User: The target is a Sel1 repeat family protein from Burkholderiaceae.

Target sequence: MALDDNIDAVRDLQDSGNHAARLLGYLNIGVLPSRENIAQAQQWLNRATDKLEPVLKEAEADRASQRFQPGPRG

Starting minibinder sequence: MSPEEFDRLIEEGVRFARRLKRRGRPLTIREVMELARTALGILDEFLKTLKERIPGSRRQRKIKEFSELFAALL

Predicted starting complex, target first:
């Protein structure tokens, strides 16, 4: 995955996370958001996490495939 | 989900967020996604029960704490 795609995905996660936090703040003061607002917040957050999950799985797989190799000795 | 499962989701999320804030280091992407999954679980429960009730005051305070920690950690 290109570096620019990862930066955009992280930004999306931050933006959707902040939006979700704001929505949860409404619930705290007894204001029930509409069903549409809740579903939209879920959609944005899910989209952001779905973009990042394969990136993280790839990074985790790379780390797992990395071999410990003792330096060569002549 | 059951009320006990919902309370556990919230409490575990707050405990995790508190630990990350005390640590004082930048979050990994995986850690942000773990916080996001807690937010998603809370939103999903509200979507399922939206017409029935506003949360009790203790649960409401815990959700507020989570939302504040989540926003601060982003």
């Amino acid at each position: 995955m290109a570096l620019d795609d990862n930066i955009d995905a992280v930004r999306d996660l931050q933006d959707s996370g902040n939006h979700a936090a704001r929505l949860l703040g409404y619930l705290n003061i007894g204001v029930l958001p509409s069903r549409e607002n809740i579903a939209q917040a879920q959609q944005w957050l899910n989209r952001a996490t779905d973009k990042l999950e394969p990136v993280l799985k790839e990074a985790e797989a790379d780390r797992a495939s990395q071999r410990f190799q003792p330096g060569p000795r002549g | 989900m059951s009320p006990e499962e919902f309370d556990r989701l919230i409490e575990e999320g707050v405990r995790f967020a508190r630990r990350l804030k005390r640590r004082g280091r930048p979050l990994t992407i995986r850690e942000v996604m773990e916080l996001a999954r807690t937010a998603l679980g809370i939103l999903d429960e509200f979507l399922k029960t939206l017409k029935e009730r506003i949360p009790g005051s203790r649960r409401q305070r815990k959700i507020k704490e989570f939302s504040e920690l989540f926003a601060a950690l982003l």

Advisor: Every structure and binding outcome discussed here is computed rather than measured.

User: How does the binder fare with p.Ile29His and p.Leu47Phe?

Advisor: Both sit in binder helix 2, where Ile29 touches target Val10, Leu52 and Leu56, and Leu47 touches target Arg35 and Ile38. The variant scores far below the starting sequence, with no reliable binding pose. Histidine may be too polar for its hydrophobic patch, or phenylalanine too bulky.

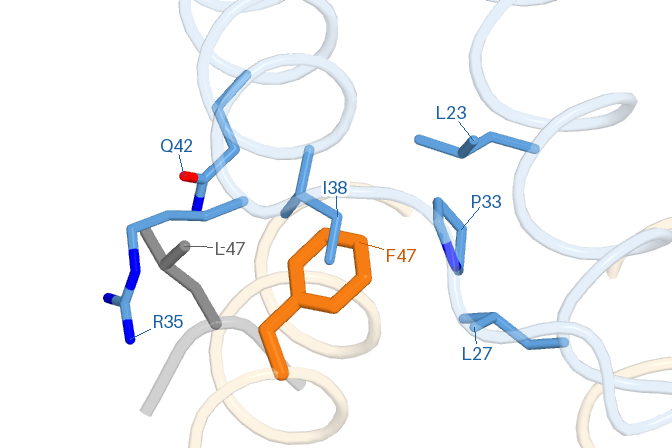
The p.Leu47Phe edit is overlaid on the starting pose near target Arg35 and Ile38, with the old side chain gray, the new one orange and target residues blue. Here and below, any dashes link polar atoms that lie close in one sampled model; the text follows the consensus of the predictions, so the two can differ.

User: What about p.Leu40Pro with p.Leu43Phe?

Advisor: In helix 2, binder Leu40 rests against target Gln42, Leu45 and Asn46, and binder Leu43 against target Leu24, Ile38 and Gln42. This is a far poorer predicted binder than the parent sequence, meaning the best design so far. Its placement is uncertain. Proline probably distorts the helix, though the larger ring could also interfere.

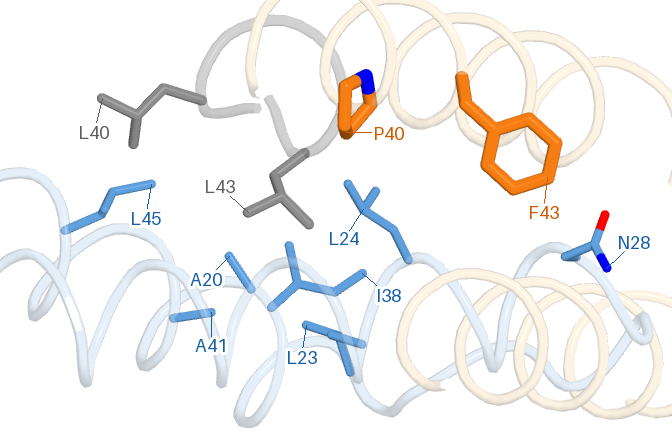
The p.Leu40Pro and p.Leu43Phe edits are overlaid on the parent pose near target Leu24, Ile38 and Leu45.

User: And p.Phe66Ile?

Advisor: Binder Phe66, in helix 3, lies against target Leu24. The variant greatly underperforms the parent sequence in silico and has no dependable pose. The shorter, branched isoleucine may fail to fill the space the ring occupies.

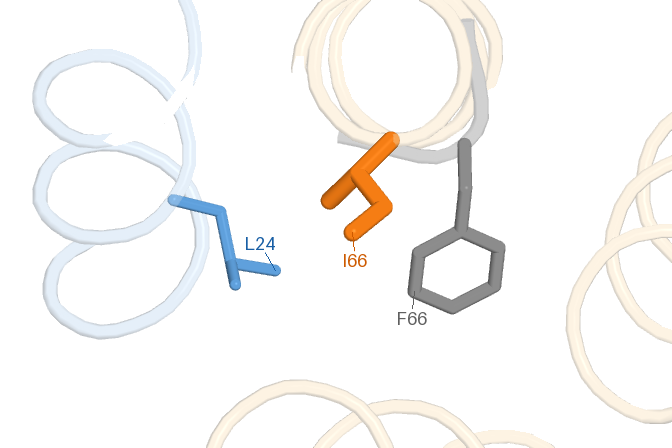
The p.Phe66Ile edit is overlaid on the parent pose beside target Leu24.

User: What does p.Arg30Trp do?

Advisor: Binder Arg30, in helix 2, touches target Leu56 and forms a salt bridge with target Glu60. The variant scores far below the parent sequence. Its contacts are unresolved, but losing a positive charge opposite the glutamate is a plausible cause.

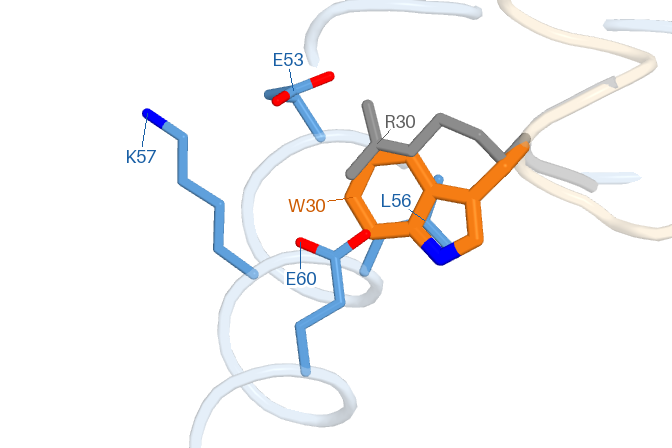
The p.Arg30Trp edit is overlaid on the parent pose near target Glu53, Leu56 and Glu60.

User: How about p.Ile63Tyr?

Advisor: Binder Ile63, in helix 3, contacts target Leu24. The edit gives a poorer predicted binder than the parent sequence, without a trustworthy pose. Tyrosine may be too large for this spot.

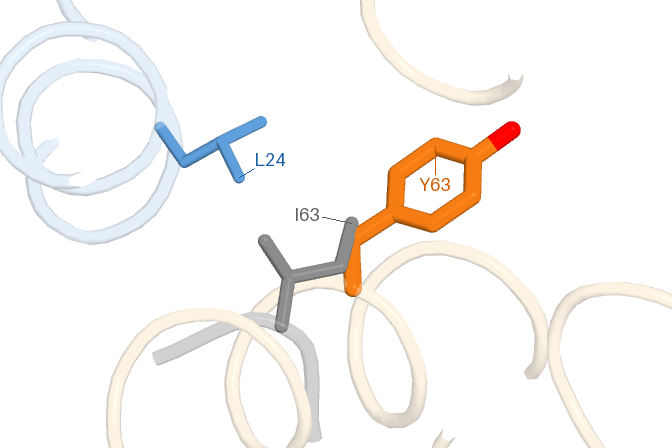
The p.Ile63Tyr edit appears beside target Leu24.

User: What happens with p.Ala36Tyr and p.Ile42Tyr?

Advisor: In helix 2, binder Ala36 only grazes target Leu13, Leu45 and Thr49, while binder Ile42 meets target Leu24. The pair scores far below the parent sequence and cannot be placed reliably. Either new ring could crowd the helix away from the target.

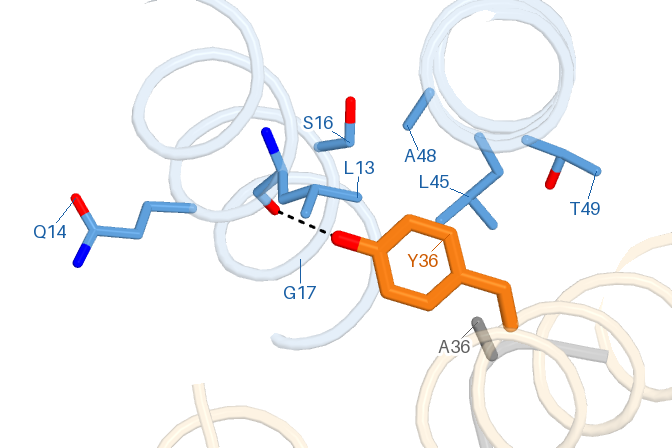
The p.Ala36Tyr edit is shown with target Leu13, Leu45 and Thr49.

User: And p.Arg30Ser with p.Asp44Met?

Advisor: Binder Arg30 contacts target Leu56 and Glu60, while binder Asp44, further along helix 2, just brushes target Gln42. In silico, the variant underperforms the parent sequence by a wide margin. No clear pose emerges. The missing arginine is again a suspect, though the methionine may contribute.

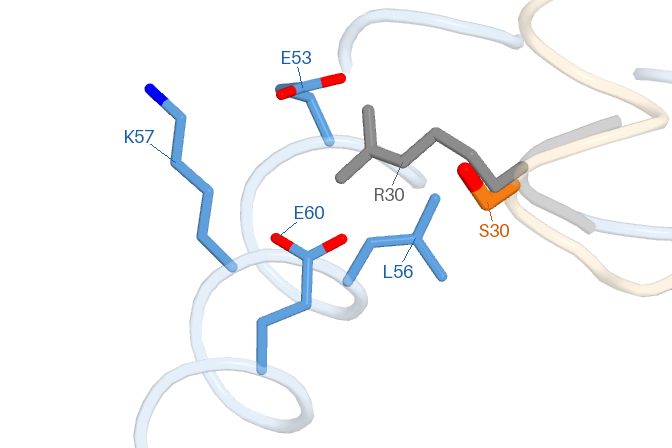
The p.Arg30Ser edit is overlaid on the parent pose near target Glu53, Leu56 and Glu60.

User: How do p.Ala36Leu and p.Phe46Met compare?

Advisor: Binder Ala36 lightly touches target Leu13, Leu45 and Thr49, and binder Phe46, also in helix 2, leans on target Leu27. The variant scores below the parent sequence, with an uncertain interface. Leucine may overfill the alanine's space, but the two effects cannot be separated.

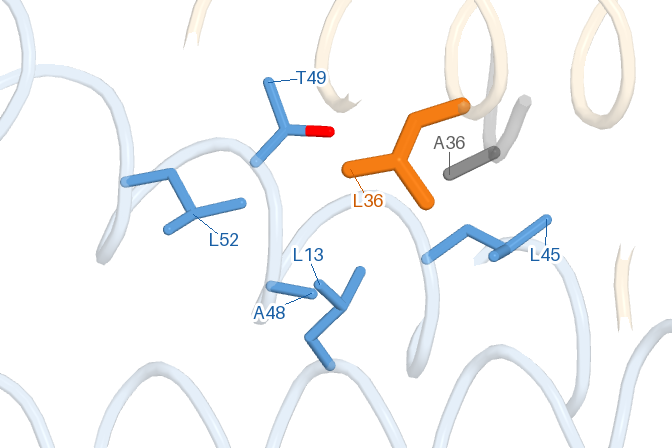
The p.Ala36Leu edit appears among target Leu13, Leu45 and Thr49.

User: What if p.Phe66Ile comes with p.Ala71Ser?

Advisor: In helix 3, binder Phe66 meets target Leu24, and binder Ala71 skims target Asn18 and Ala21. This is a much poorer predicted binder than the parent sequence and lacks a convincing pose. The isoleucine, already damaging alone, could account for that.

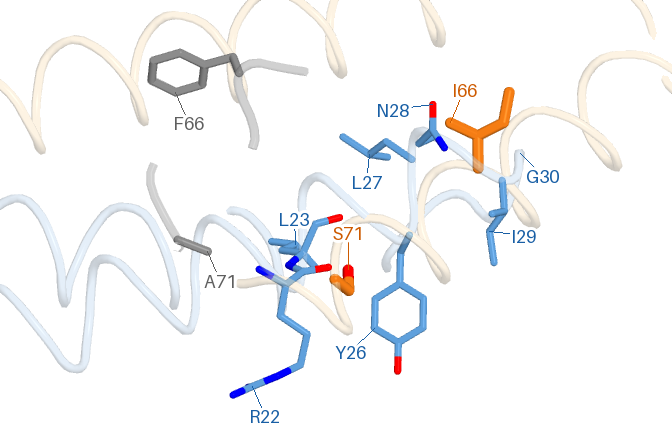
The p.Phe66Ile and p.Ala71Ser edits are overlaid on the parent pose with target Leu23, Leu27 and Asn28.

User: What about p.Ile54Val with p.Phe70Tyr?

Advisor: Binder Ile54, in a loop, touches target Leu32, and binder Phe70, in helix 3, touches target Gly17. The variant scores far above the parent sequence and replaces it.

Binder Val54 makes no steady target contact, but binder Tyr70 hydrogen bonds to the backbone of target Gly17 and covers target Gly17, Ala20, Ala21 and Leu24. The pose shifts: binder Met33 trades target Glu53 for Leu13, binder Arg37 gains target Leu45 and a hydrogen bond to Asn46, and binder Gln60 loses its bond to target Leu27. Small target residues leave backbone accessible, which may suit a side chain with a polar tip, although neither edit is isolated here.

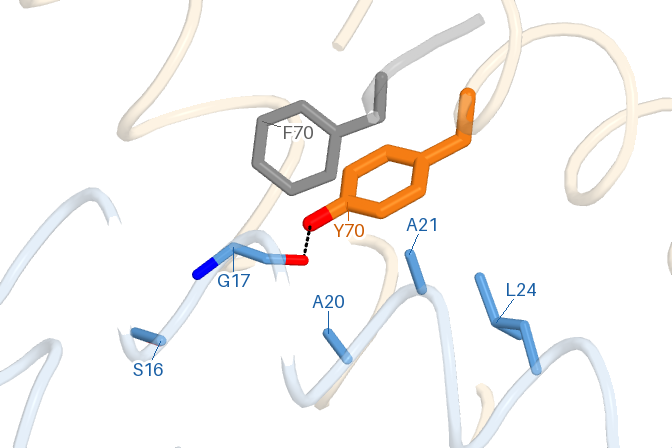
The p.Phe70Tyr edit is shown with target Gly17, Ala20, Ala21 and Leu24.

User: From that parent sequence, what do p.Arg37Lys and p.Tyr70Phe do?

Advisor: Binder Arg37, in helix 2, lies on target Leu45 and hydrogen bonds to target Asn46 and Thr49, while binder Tyr70 covers the patch around target Gly17. The variant underperforms the parent sequence in silico. Binder Lys37 hardly reaches target Leu45, and binder Phe70 keeps only its packing against target Gly17 and Ala21. Reduced packing or polar contact at either position could be responsible.

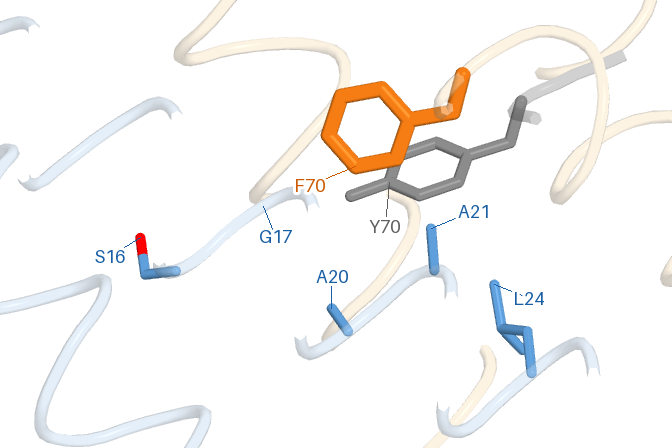
The p.Tyr70Phe edit appears near target Gly17, Ala20, Ala21 and Leu24.

User: And p.Val32Ile with p.Leu35Ile?

Advisor: In helix 2, binder Val32 touches target Leu13, while binder Leu35 has no consistent target partner. The variant scores far below the parent sequence. Contacts at both positions are unchanged, so they do not explain the drop. The pose moves, however, separating binder Arg37 from target Leu45 and binder Leu74 from target Gly17, perhaps through altered packing within the binder.

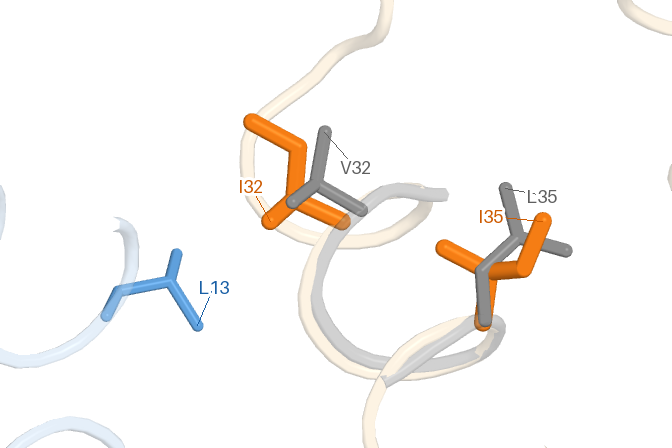
The p.Val32Ile and p.Leu35Ile edits are shown with target Leu13.

User: How does p.Ala36Thr fare?

Advisor: In the current pose, binder Ala36 rests on target Leu45. The variant outperforms the parent sequence in silico, and the edit is carried forward. Binder Thr36 keeps that contact and adds target Ser16, although some packing elsewhere is lost, including binder Tyr70 against target Gly17. Compact and partly polar, threonine plausibly suits a tight gap between a serine and a leucine.

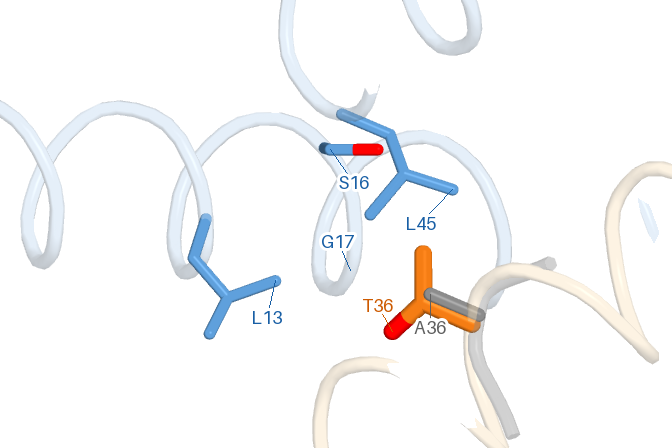
The p.Ala36Thr edit appears among target Leu13, Ser16, Gly17 and Leu45.

User: What happens with p.Leu43Lys and p.Tyr70Ile?

Advisor: Binder Leu43 nestles among target Leu23, Leu24, Pro33 and Ile38. Binder Tyr70 bonds to target Gly17 and touches target Ala20, Ala21 and Leu24. The result is a far poorer predicted binder than the parent sequence, with no reliable placement. Burying lysine's charge in a hydrophobic pocket is probably costly, and isoleucine may fit the other site badly.

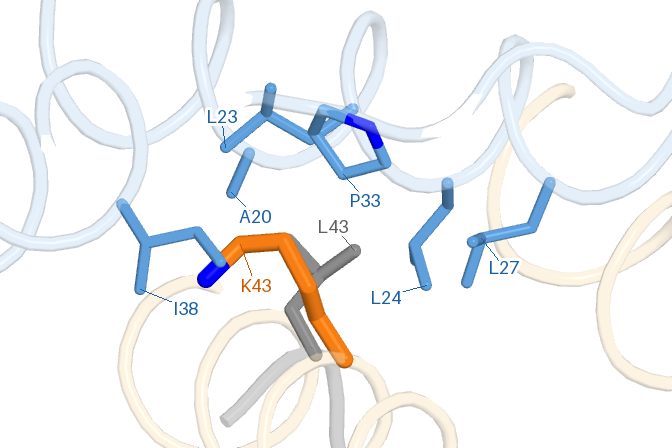
The p.Leu43Lys edit is shown with target Leu23, Leu24, Pro33 and Ile38.

User: How about p.Arg30Ala with p.Tyr70Phe?

Advisor: Binder Arg30 now forms salt bridges with target Glu53 and Glu60 and touches target Leu56, while binder Tyr70 sits as just described. The variant scores far below the parent sequence. Binder Ala30 only grazes target Leu56, and binder Phe70 touches target Gly17, Ala20 and Ala21 without the hydrogen bond. The lost salt bridges likely matter, consistent with the other replacements of this arginine, but both edits may contribute.

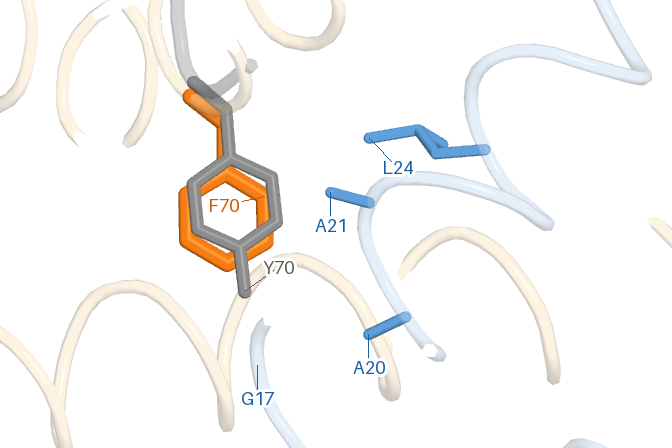
The p.Tyr70Phe edit appears beside target Gly17, Ala20, Ala21 and Leu24.

User: And p.Met33Ile with p.Leu40Ser?

Advisor: In helix 2, binder Met33 spans target Leu13, Thr49 and Leu56, and binder Leu40 contacts target Ala20, Ala41, Gln42 and Leu45. The pair heavily underperforms the parent sequence in silico. Binder Ile33 exchanges target Leu13 for Leu52, while binder Ser40 hydrogen bonds to target Asn46 and makes a backbone hydrogen bond with target Gln42. The pose shifts, parting binder Arg30 from target Glu53 and binder Thr36 from target Ser16. The new polar contacts apparently cannot replace the lost hydrophobic packing.

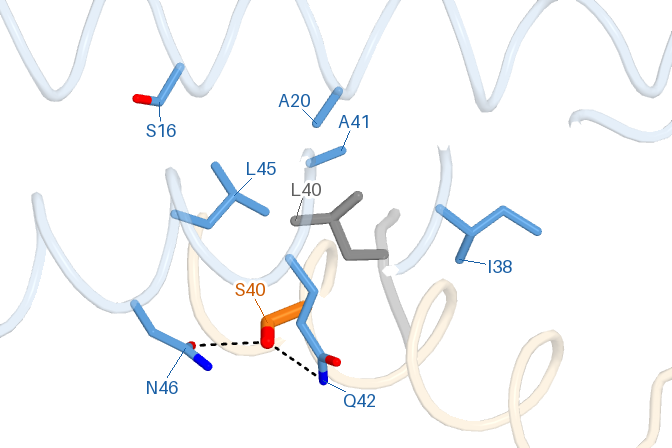
The p.Leu40Ser edit is shown with target Ala20, Gln42, Leu45 and Asn46.

User: What do p.Phe46Ser and p.Leu50Ala do?

Advisor: Late in helix 2, binder Phe46 touches target Leu27 and Leu32, and binder Leu50 also meets target Leu32, a loop residue. This variant is a better predicted binder and becomes the parent sequence. Binder Ser46 still reaches target Leu27, and binder Ala50 still reaches target Leu32. Smaller side chains may sit more comfortably beside the loop, but no new contact explains the gain.

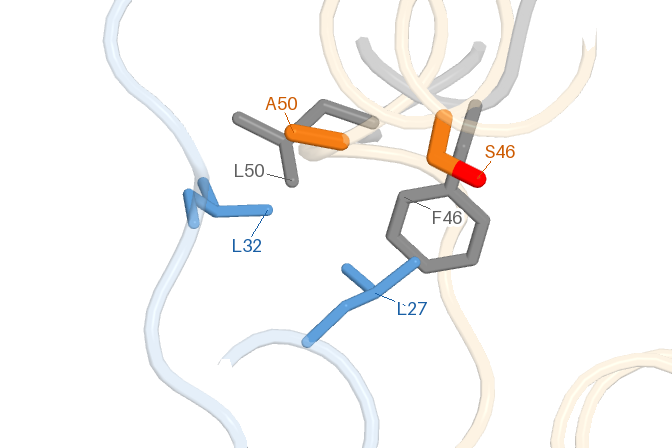
The p.Phe46Ser and p.Leu50Ala edits appear beside target Leu27 and Leu32.

User: What about p.Tyr70Gln?

Advisor: Binder Tyr70 bonds to the backbone of target Gly17 and lies across target Ala20, Ala21 and Leu24. The variant scores about level with the parent sequence, which is retained. Binder Gln70 touches only target Ala21, while binder Thr36 gains target Gly17 and binder Arg37 loses target Leu45. Neither the ring nor its hydrogen bond therefore seems essential in this background. The polar tip that both residues share may be what suits the site.

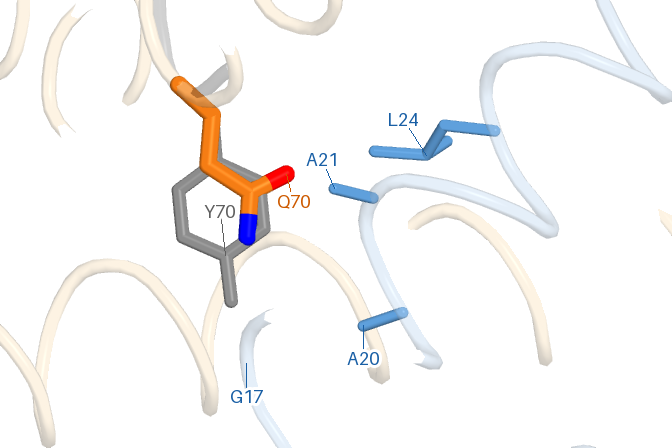
The p.Tyr70Gln edit is shown with target Gly17, Ala20, Ala21 and Leu24.

User: Which design is best overall, and what does this target want from a binder?

Advisor: The best carries p.Ala36Thr, p.Phe46Ser, p.Leu50Ala, p.Ile54Val and p.Phe70Tyr. It scores far above the starting sequence and has a confidently predicted interface.

Its sequence is: MSPEEFDRLIEEGVRFARRLKRRGRPLTIREVMELTRTALGILDESLKTAKERVPGSRRQRKIKEFSELYAALL

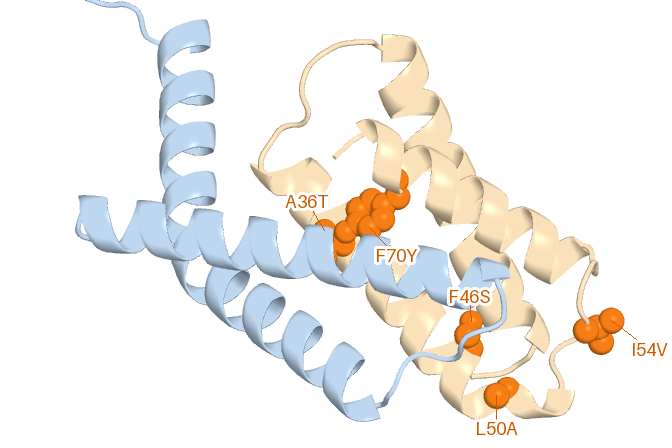
The whole final complex shows the target in pale blue, the binder in pale orange and side chains that differ from the start as orange spheres.

The predictions favor a hydrophobic stripe along binder helix 2. Binder Ile29, Val32 and Met33 cover the patch around target Leu13 and Leu56, binder Leu40 meets target Ala20 and Leu45, and binder Leu43 and Leu47 gather around target Ile38. Alongside that stripe, they favor binder Arg30 opposite target Glu53 and Glu60, binder Arg37 bonding to target Thr49, and a compact threonine at binder position 36.

On binder helix 3, they favor keeping Ile63, with Phe66 against target Leu24 and tyrosine or glutamine at position 70 beside target Ala21. Near target Leu27 and Leu32, small residues at binder positions 46 and 50 are favored as a pair.

Single edits argue against tryptophan at binder position 30, tyrosine at 63 and isoleucine at 66. Paired edits suggest, less directly, avoiding bulk at binder position 36, proline or serine at 40, and charge or a ring at 43. Even conservative swaps at binder positions 32 and 35 can together shift the pose and sharply weaken predicted binding.